Side-chain preferences of a minibinder against PemK

The surface that this binder covers on the bacterial growth inhibitor PemK centres on a loop of mixed charged and aliphatic residues, and extends over neighbouring strands to one side of a helix. The binder is a 68-residue miniprotein, and each step makes a mutation in the incumbent, the best design so far. Nothing here is measured in a laboratory: every structure and every outcome is a computed prediction.

Target sequence: MKKDIKRNSIVFVKNPFPGSAGSHIMQGDHYAVVCQNNMGNRYSDSVIICYITSKVKRLDIRTNVPIQWYAGLDYKPAMIKCGQIMTIDRDDIIEVVDTLRPEDEIRFNLGLKVSLDLKDNIFS

Starting binder sequence: DEDEEDWLKGDNDDREPTPSQRKVTALVFLYLAAGDLQAEVIALAERQLSPALFKIFKRPTANWGKAQ

The two are predicted to dock like this:
Amino acid sequence: MKKDIKRNSIVFVKNPFPGSAGSHIMQGDHYAVVCQNNMGNRYSDSVIICYITSKVKRLDIRTNVPIQWYAGLDYKPAMIKCGQIMTIDRDDIIEVVDTLRPEDEIRFNLGLKVSLDLKDNIFS
Amino acid sequence: DEDEEDWLKGDNDDREPTPSQRKVTALVFLYLAAGDLQAEVIALAERQLSPALFKIFKRPTANWGKAQ
Repeated sequence: MKKDIKRNSIVFVKNPFPGSAGSHIMQGDHYAVVCQNNMGNRYSDSVIICYITSKVKRLDIRTNVPIQWYAGLDYKPAMIKCGQIMTIDRDDIIEVVDTLRPEDEIRFNLGLKVSLDLKDNIFS
Repeated sequence: DEDEEDWLKGDNDDREPTPSQRKVTALVFLYLAAGDLQAEVIALAERQLSPALFKIFKRPTANWGKAQ
């Protein structure tokens, strides 16, 4: 069954590194938000995501984006970590559970711009 | 800009939020939901938080108010 993965999809992802103790990387199955463009989402075997944590802290950090009121996250508060961008195998996406609302997408895009040092003057 | 603070703060750390972190988090979410009452939430945060934590609270609220 083909999953309908789009930019801003909230997904549940398999742990890519099982058994890695003490790692600074993602451990266990995790929620994430898709930040890849939809041409990539349609045609690529890989997907670019940002990690989501239930441990909402350090909202003073501009790349930490708070979100809440998503049925796919059991209505629990969560935080997108725009500094944790990963490319994963599409087959590691277990499920699409929700989609970012427009107001959260705006904050997400700003967090990504900070994380990747993107500037708006590329096309001027 | 404070990009060095982002990577130095250990965002990869899976430790549970502290009580102070939870309190700031709750006030940020209240601010985001407050609509016309956002100024009142800022006043509440100033009463409820130490000056250091209030400064931390204000940083995200200023970013989102301007970014919209």

The first step is Phe29Lys, in the binder's second helix, where the phenylalanine lies against target Val56, Pro66, Ile67, Gln68 and Pro77. Predicted affinity shows no real departure from the incumbent, which stays. The variant cannot be placed reliably, so contacts do not explain this tolerance.

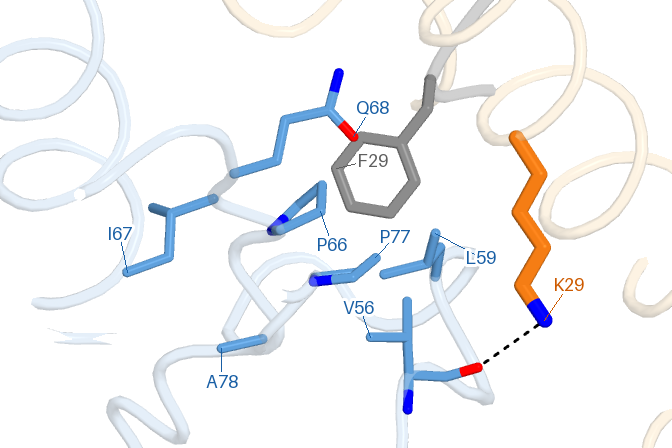
Phe29Lys, with the old side chain in gray, the new in orange, and target residues including Val56, Pro66 and Pro77 in blue. Each close-up shows one of several predicted models, with close polar atoms joined by dashes; a bond that most other predictions lack is treated as absent in the text.

Glu16Ile changes a binder loop residue that grazes target Lys55. The mutant's modelled binding is diminished. Its position on the target is uncertain, but removing an acid near a lysine may cost electrostatic attraction.

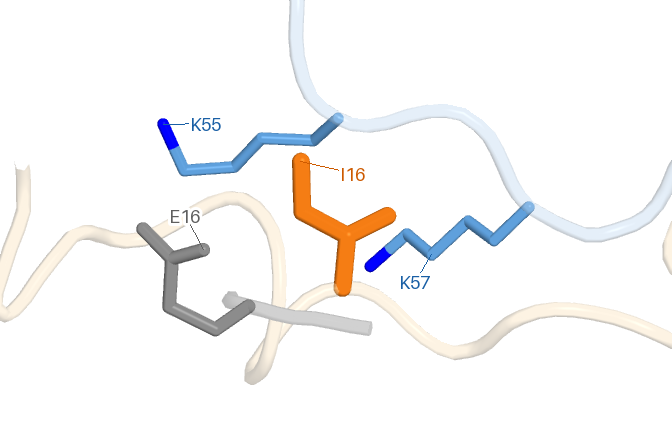
Glu16Ile laid onto the earlier pose, beside target Lys55 and Lys57.

Asp6Pro alters a residue of the binder's first helix that has no lasting contact with PemK. The resulting binder is predicted to be comparable to the incumbent, which is retained. The pose shifts, but proline likewise finds no steady partner, suggesting that this position contributes little directly.

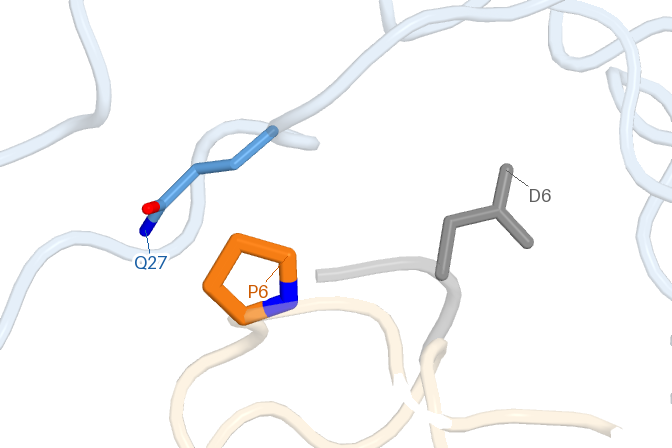
Asp6Pro and target Gln27, with the old binder laid onto the new pose.

Asn63Phe, in the binder's fourth helix, replaces a side chain that just reaches target Arg62. With this mutation, engagement is expected to be enhanced, and the variant becomes the incumbent. The ring rests on target Arg62 and Leu110, while binder Trp64 gains contact with target Val65. A large nonpolar group probably covers the leucine and the arginine's aliphatic stem better than a small amide can.

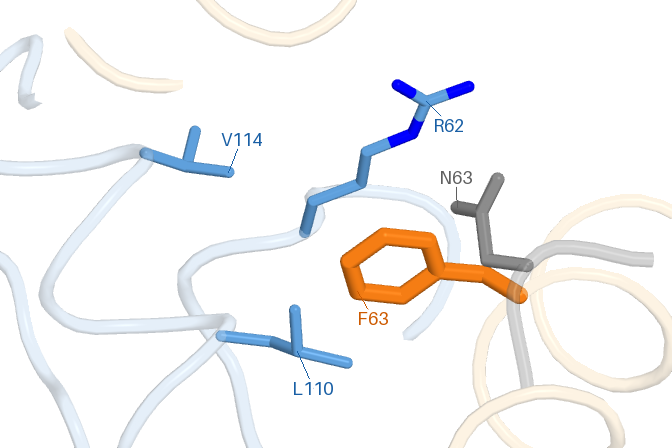
Asn63Phe with target Arg62, Leu110 and Val114.

Asp13Asn neutralises a binder loop residue that makes a backbone hydrogen bond to target Lys57. Predicted affinity declines. No dependable pose emerges, but since the two side chains are similar in shape, the lost charge is a plausible cause.

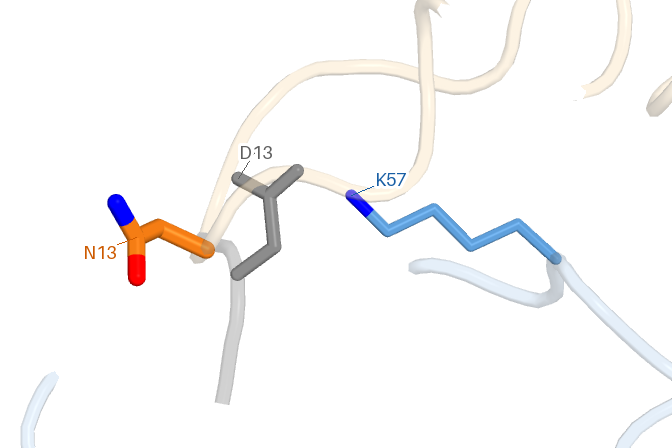
Asp13Asn beside target Lys57.

Asp11Pro falls in the same loop, where the aspartate brushes target Asn64, Lys81 and Gln84. Computed binding is greatly diminished. The binding geometry is unresolved; proline may deny the loop a conformation it needs.

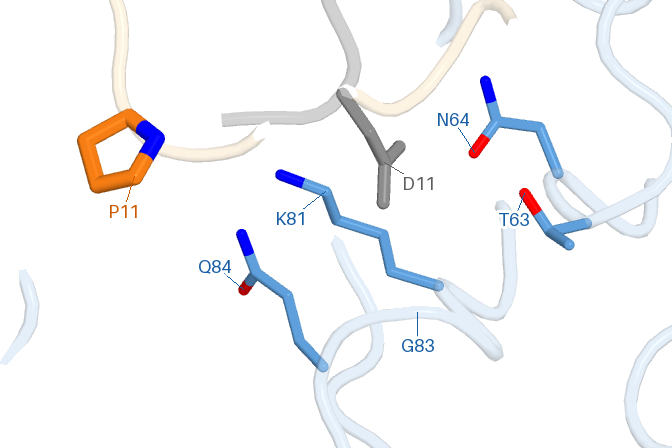
Asp11Pro laid onto the earlier pose, near target Asn64, Lys81 and Gln84.

Arg15Gly removes the side chain from a binder loop residue with a backbone hydrogen bond to target Lys57. This gives a stronger predicted binder and is carried forward. The bond survives, binder Trp64 gains a hydrogen bond to the backbone of target Leu59, and binder Ile56 leaves target Asp60. Glycine may help by freeing the loop or by removing a positive charge near the target's lysines.

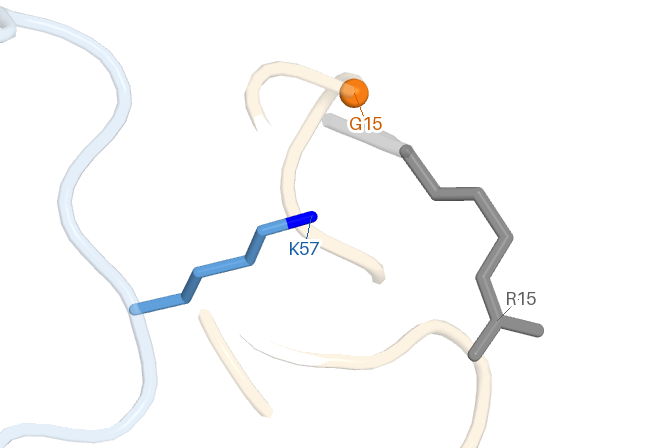
Arg15Gly beside target Lys57.

Asp13Leu replaces a loop aspartate that now only skims target Lys57 and Lys81. Engagement is expected to be impaired. Leucine lightly touches the same lysines and target Gln84, while binder Asp11 forms a salt bridge with target Arg58 and binder Ile56 returns to target Asp60. These gains apparently fail to offset the loss of charge at position 13.

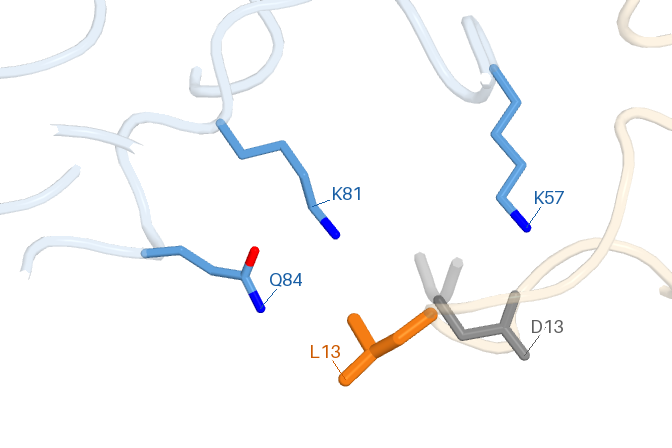
Asp13Leu with target Lys57, Lys81 and Gln84.

Gln21Trp enlarges a residue of the binder's second helix that leans on target Lys57. Predicted affinity falls steeply. The complex cannot be modelled with confidence, and the indole may simply be too bulky to sit against the target loop.

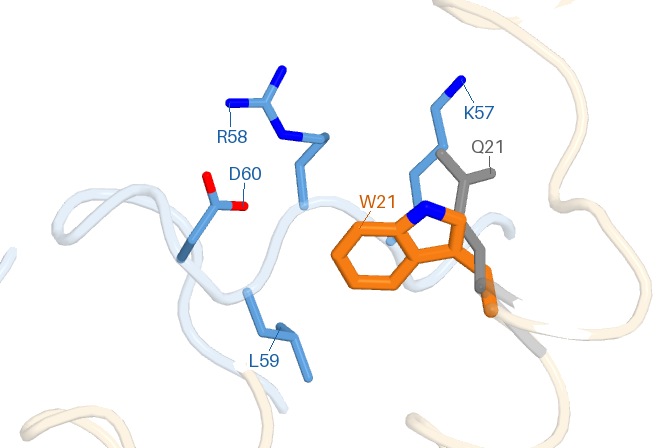
Gln21Trp with target Lys57, Arg58, Leu59 and Asp60.

Trp7Tyr exchanges aromatic rings in the binder's first helix, where tryptophan lies against target Arg58 and Asp60. Modelled binding is greatly enhanced, and this mutant becomes the incumbent. Tyrosine keeps that packing and adds hydrogen bonds to target Asp60 and to the backbone of target Leu59 and Asp60. Its hydroxyl probably accounts for the gain, although contacts also rearrange elsewhere: binder Leu32 meets target Arg107, for example, and binder Trp64 gives up its bond to target Leu59.

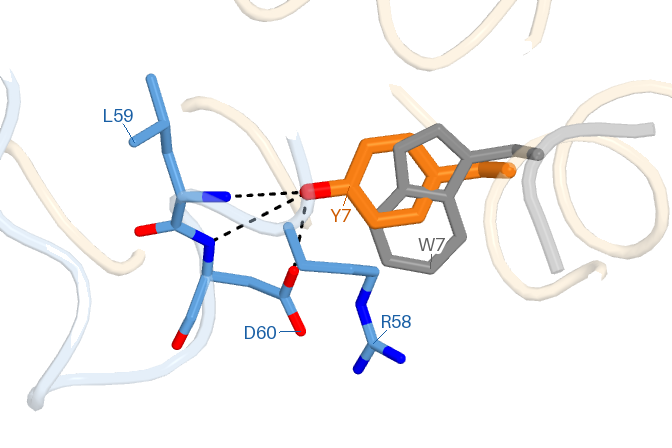
Trp7Tyr with target Arg58, Leu59 and Asp60.

Ala33Met lengthens a residue of the binder's second helix that is in marginal contact with target Gln68. The result is a weaker predicted binder. Methionine only brushes target Gln68 and Trp69, and binder Leu32 loses target Arg107, so the added bulk seems to find no pocket.

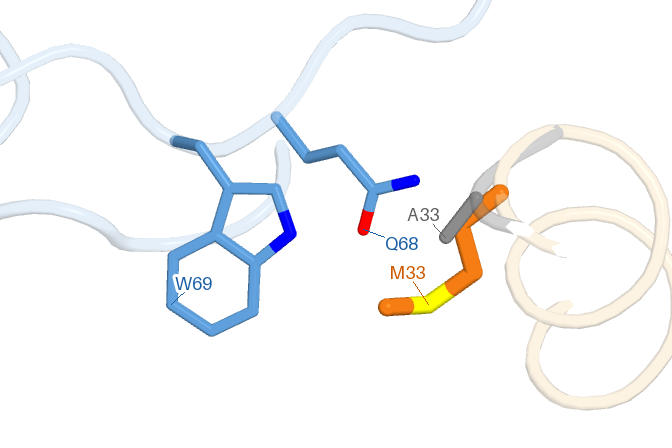
Ala33Met near target Gln68 and Trp69.

Val28Lys introduces a charge in the same helix, where valine sits on target Leu59. Engagement is expected to be severely impaired. Lysine still reaches that leucine, but binder Thr25 loses its packing there, binder Tyr7 loses its bond to the leucine's backbone, and binder Phe29 parts from target Ile67. A long, charged side chain probably unsettles this nonpolar centre of the interface.

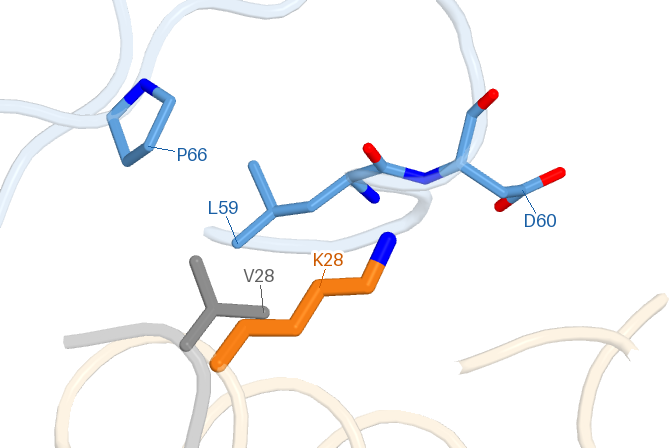
Val28Lys with target Leu59, Asp60 and Pro66.

Phe63Tyr adds a hydroxyl to the binder ring that now covers target Arg62, Leu110 and Val114. Predicted affinity drops below the incumbent's. Tyrosine retains only the arginine, although binder Trp64 picks up contacts nearby. The hydroxyl appears poorly suited to the aliphatic patch on the target helix.

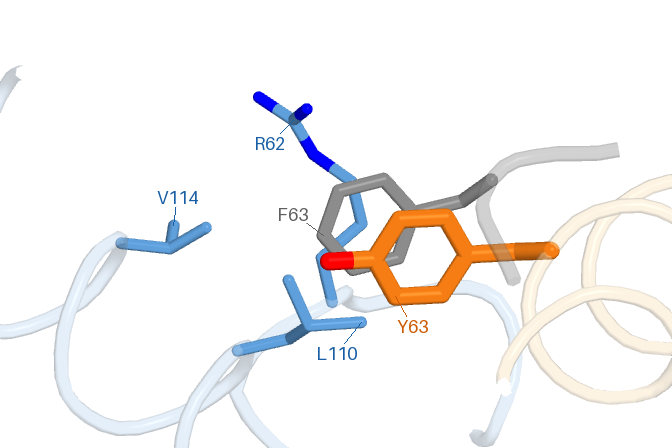
Phe63Tyr with target Arg62, Leu110 and Val114.

Phe29Met replaces the binder ring that spans target Val56, Pro66, Ile67, Gln68 and Pro77. Computed binding is diminished. Methionine keeps a backbone hydrogen bond to target Gln68 but no longer contacts Val56 or Ile67, and the binder's hold on target Leu59 loosens. Reduced coverage may matter here, though the neutral result for lysine in the starting design argues against a strict need for a ring.

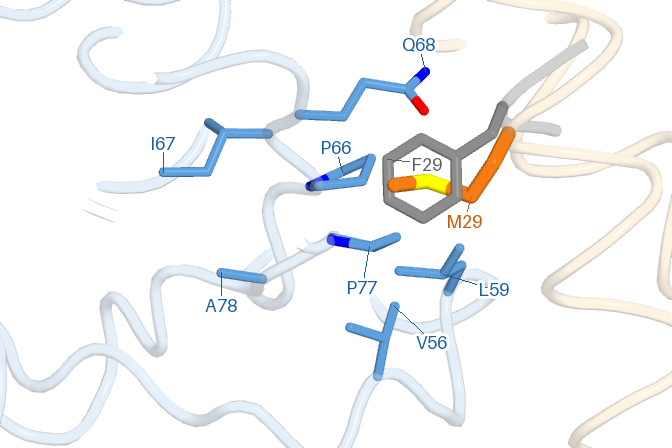
Phe29Met among target Val56, Pro66, Ile67, Gln68 and Pro77.

Trp64Leu shrinks a residue of the binder's fourth helix that rests on target Pro66 and Arg107. This binder is predicted to be weaker than the incumbent. Leucine keeps both partners and adds a backbone hydrogen bond to the arginine, but binder Leu32 and Phe63 lose target Arg107 and Val114, respectively. The indole may therefore help to position other binder side chains.

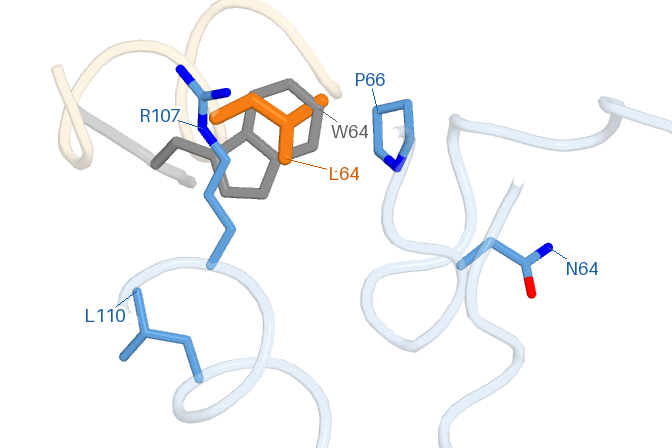
Trp64Leu with target Asn64, Pro66, Arg107 and Leu110.

Phe63Glu puts an acid in place of the binder ring lying on target Arg62, Leu110 and Val114. Engagement is expected to suffer. Glutamate forms a salt bridge with the arginine but abandons the leucine and valine. As with tyrosine, nonpolar coverage seems worth more here than a polar group.

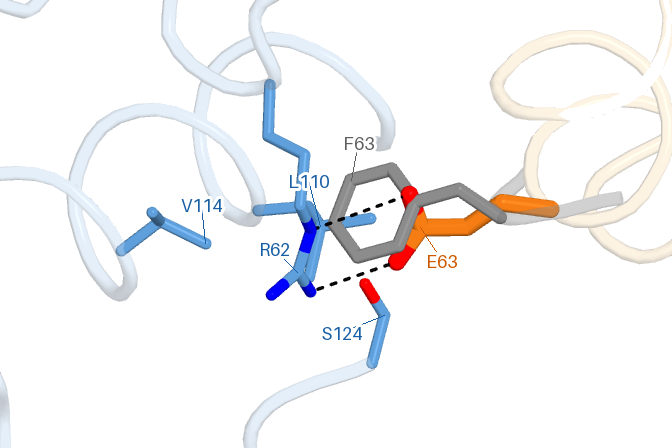
Phe63Glu with target Arg62, Leu110, Val114 and Ser124.

Tyr7Arg replaces the binder tyrosine that packs against target Arg58 and Asp60 and hydrogen bonds to target Leu59 and Asp60. Predicted affinity declines sharply. Arginine keeps none of these contacts and merely grazes target Ser115, while binder Arg59 comes close to the like charge of target Arg62. The likely cause is the loss of an aromatic anchor, perhaps compounded by repulsion from the basic target loop.

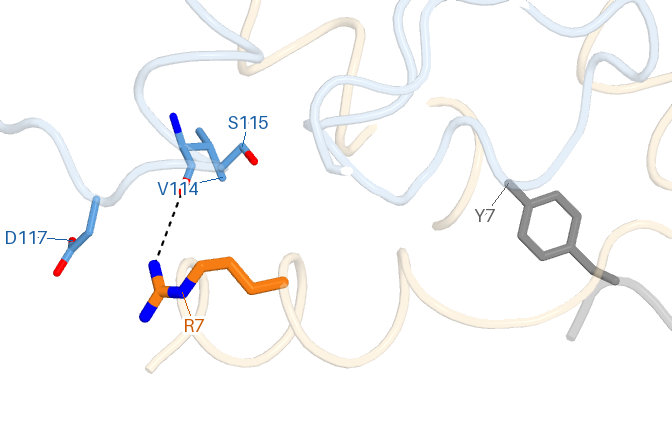
Tyr7Arg near target Val114, Ser115 and Asp117, with the old binder laid onto the new pose.

Asn12Asp changes a binder loop residue that contacts target Ile61, hydrogen bonds to target Asn64 and makes a backbone hydrogen bond to target Lys81. The mutant's modelled binding is reduced. Aspartate trades all of these for a backbone bond to target Lys57. Unlike the amide, a carboxylate cannot donate a hydrogen bond, which may explain the change of partners.

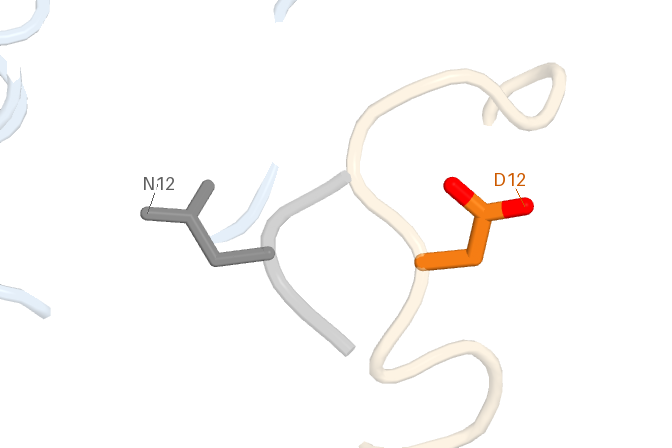
Asn12Asp, with the old binder laid onto the new pose and no target residue near enough to draw.

Asp13Pro substitutes the binder loop aspartate at the fringe of target Lys57 and Lys81. It yields a far weaker predicted binder. Proline makes no persistent contact with PemK, and among other shifts binder Gly10 forms a backbone hydrogen bond to target Lys57. The charge is lost, as with asparagine and leucine, and a constrained backbone probably adds to the cost.

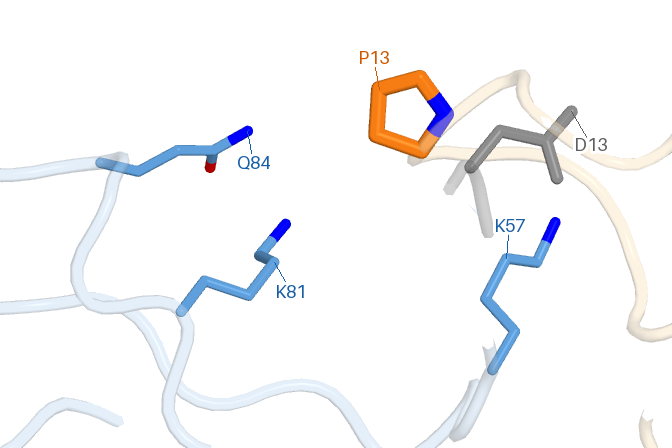
Asp13Pro with target Lys57, Lys81 and Gln84.

The best design overall carries Trp7Tyr + Arg15Gly + Asn63Phe. It is predicted to bind far better than the starting design, and its interface is modelled with confidence.

Final binder sequence: DEDEEDYLKGDNDDGEPTPSQRKVTALVFLYLAAGDLQAEVIALAERQLSPALFKIFKRPTAFWGKAQ

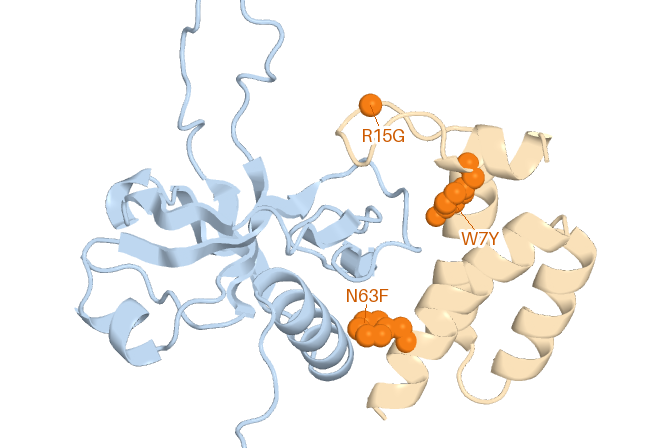
The whole final complex, with PemK in pale blue, the binder in pale orange and the side chains that differ from the start as orange spheres.

Taken together, the predictions favor a binder that holds the target loop from Lys55 to Arg62 through both packing and hydrogen bonds. Tyrosine at binder position 7 supplies both. Binder Thr25 bonds to the backbone of target Val56 and joins the small, nonpolar binder Val28 on target Leu59, while binder Gln21 lies against target Lys57. Alongside, large hydrophobic residues are favored: binder Phe29, Leu32 and Trp64 surround target Pro66, although the evidence at position 29 is mixed, and phenylalanine at binder position 63 covers target Leu110 and Val114.

In the binder's loop, the predictions favor an amide at position 12, glycine over arginine at 15, and acids at 13 and 16, the latter forming a salt bridge with target Lys55 in the final model. They disfavor proline at 11 or 13, positive charge at 7 or 28, added bulk at 21 or 33, polar groups at 63, and a smaller side chain such as leucine at 64.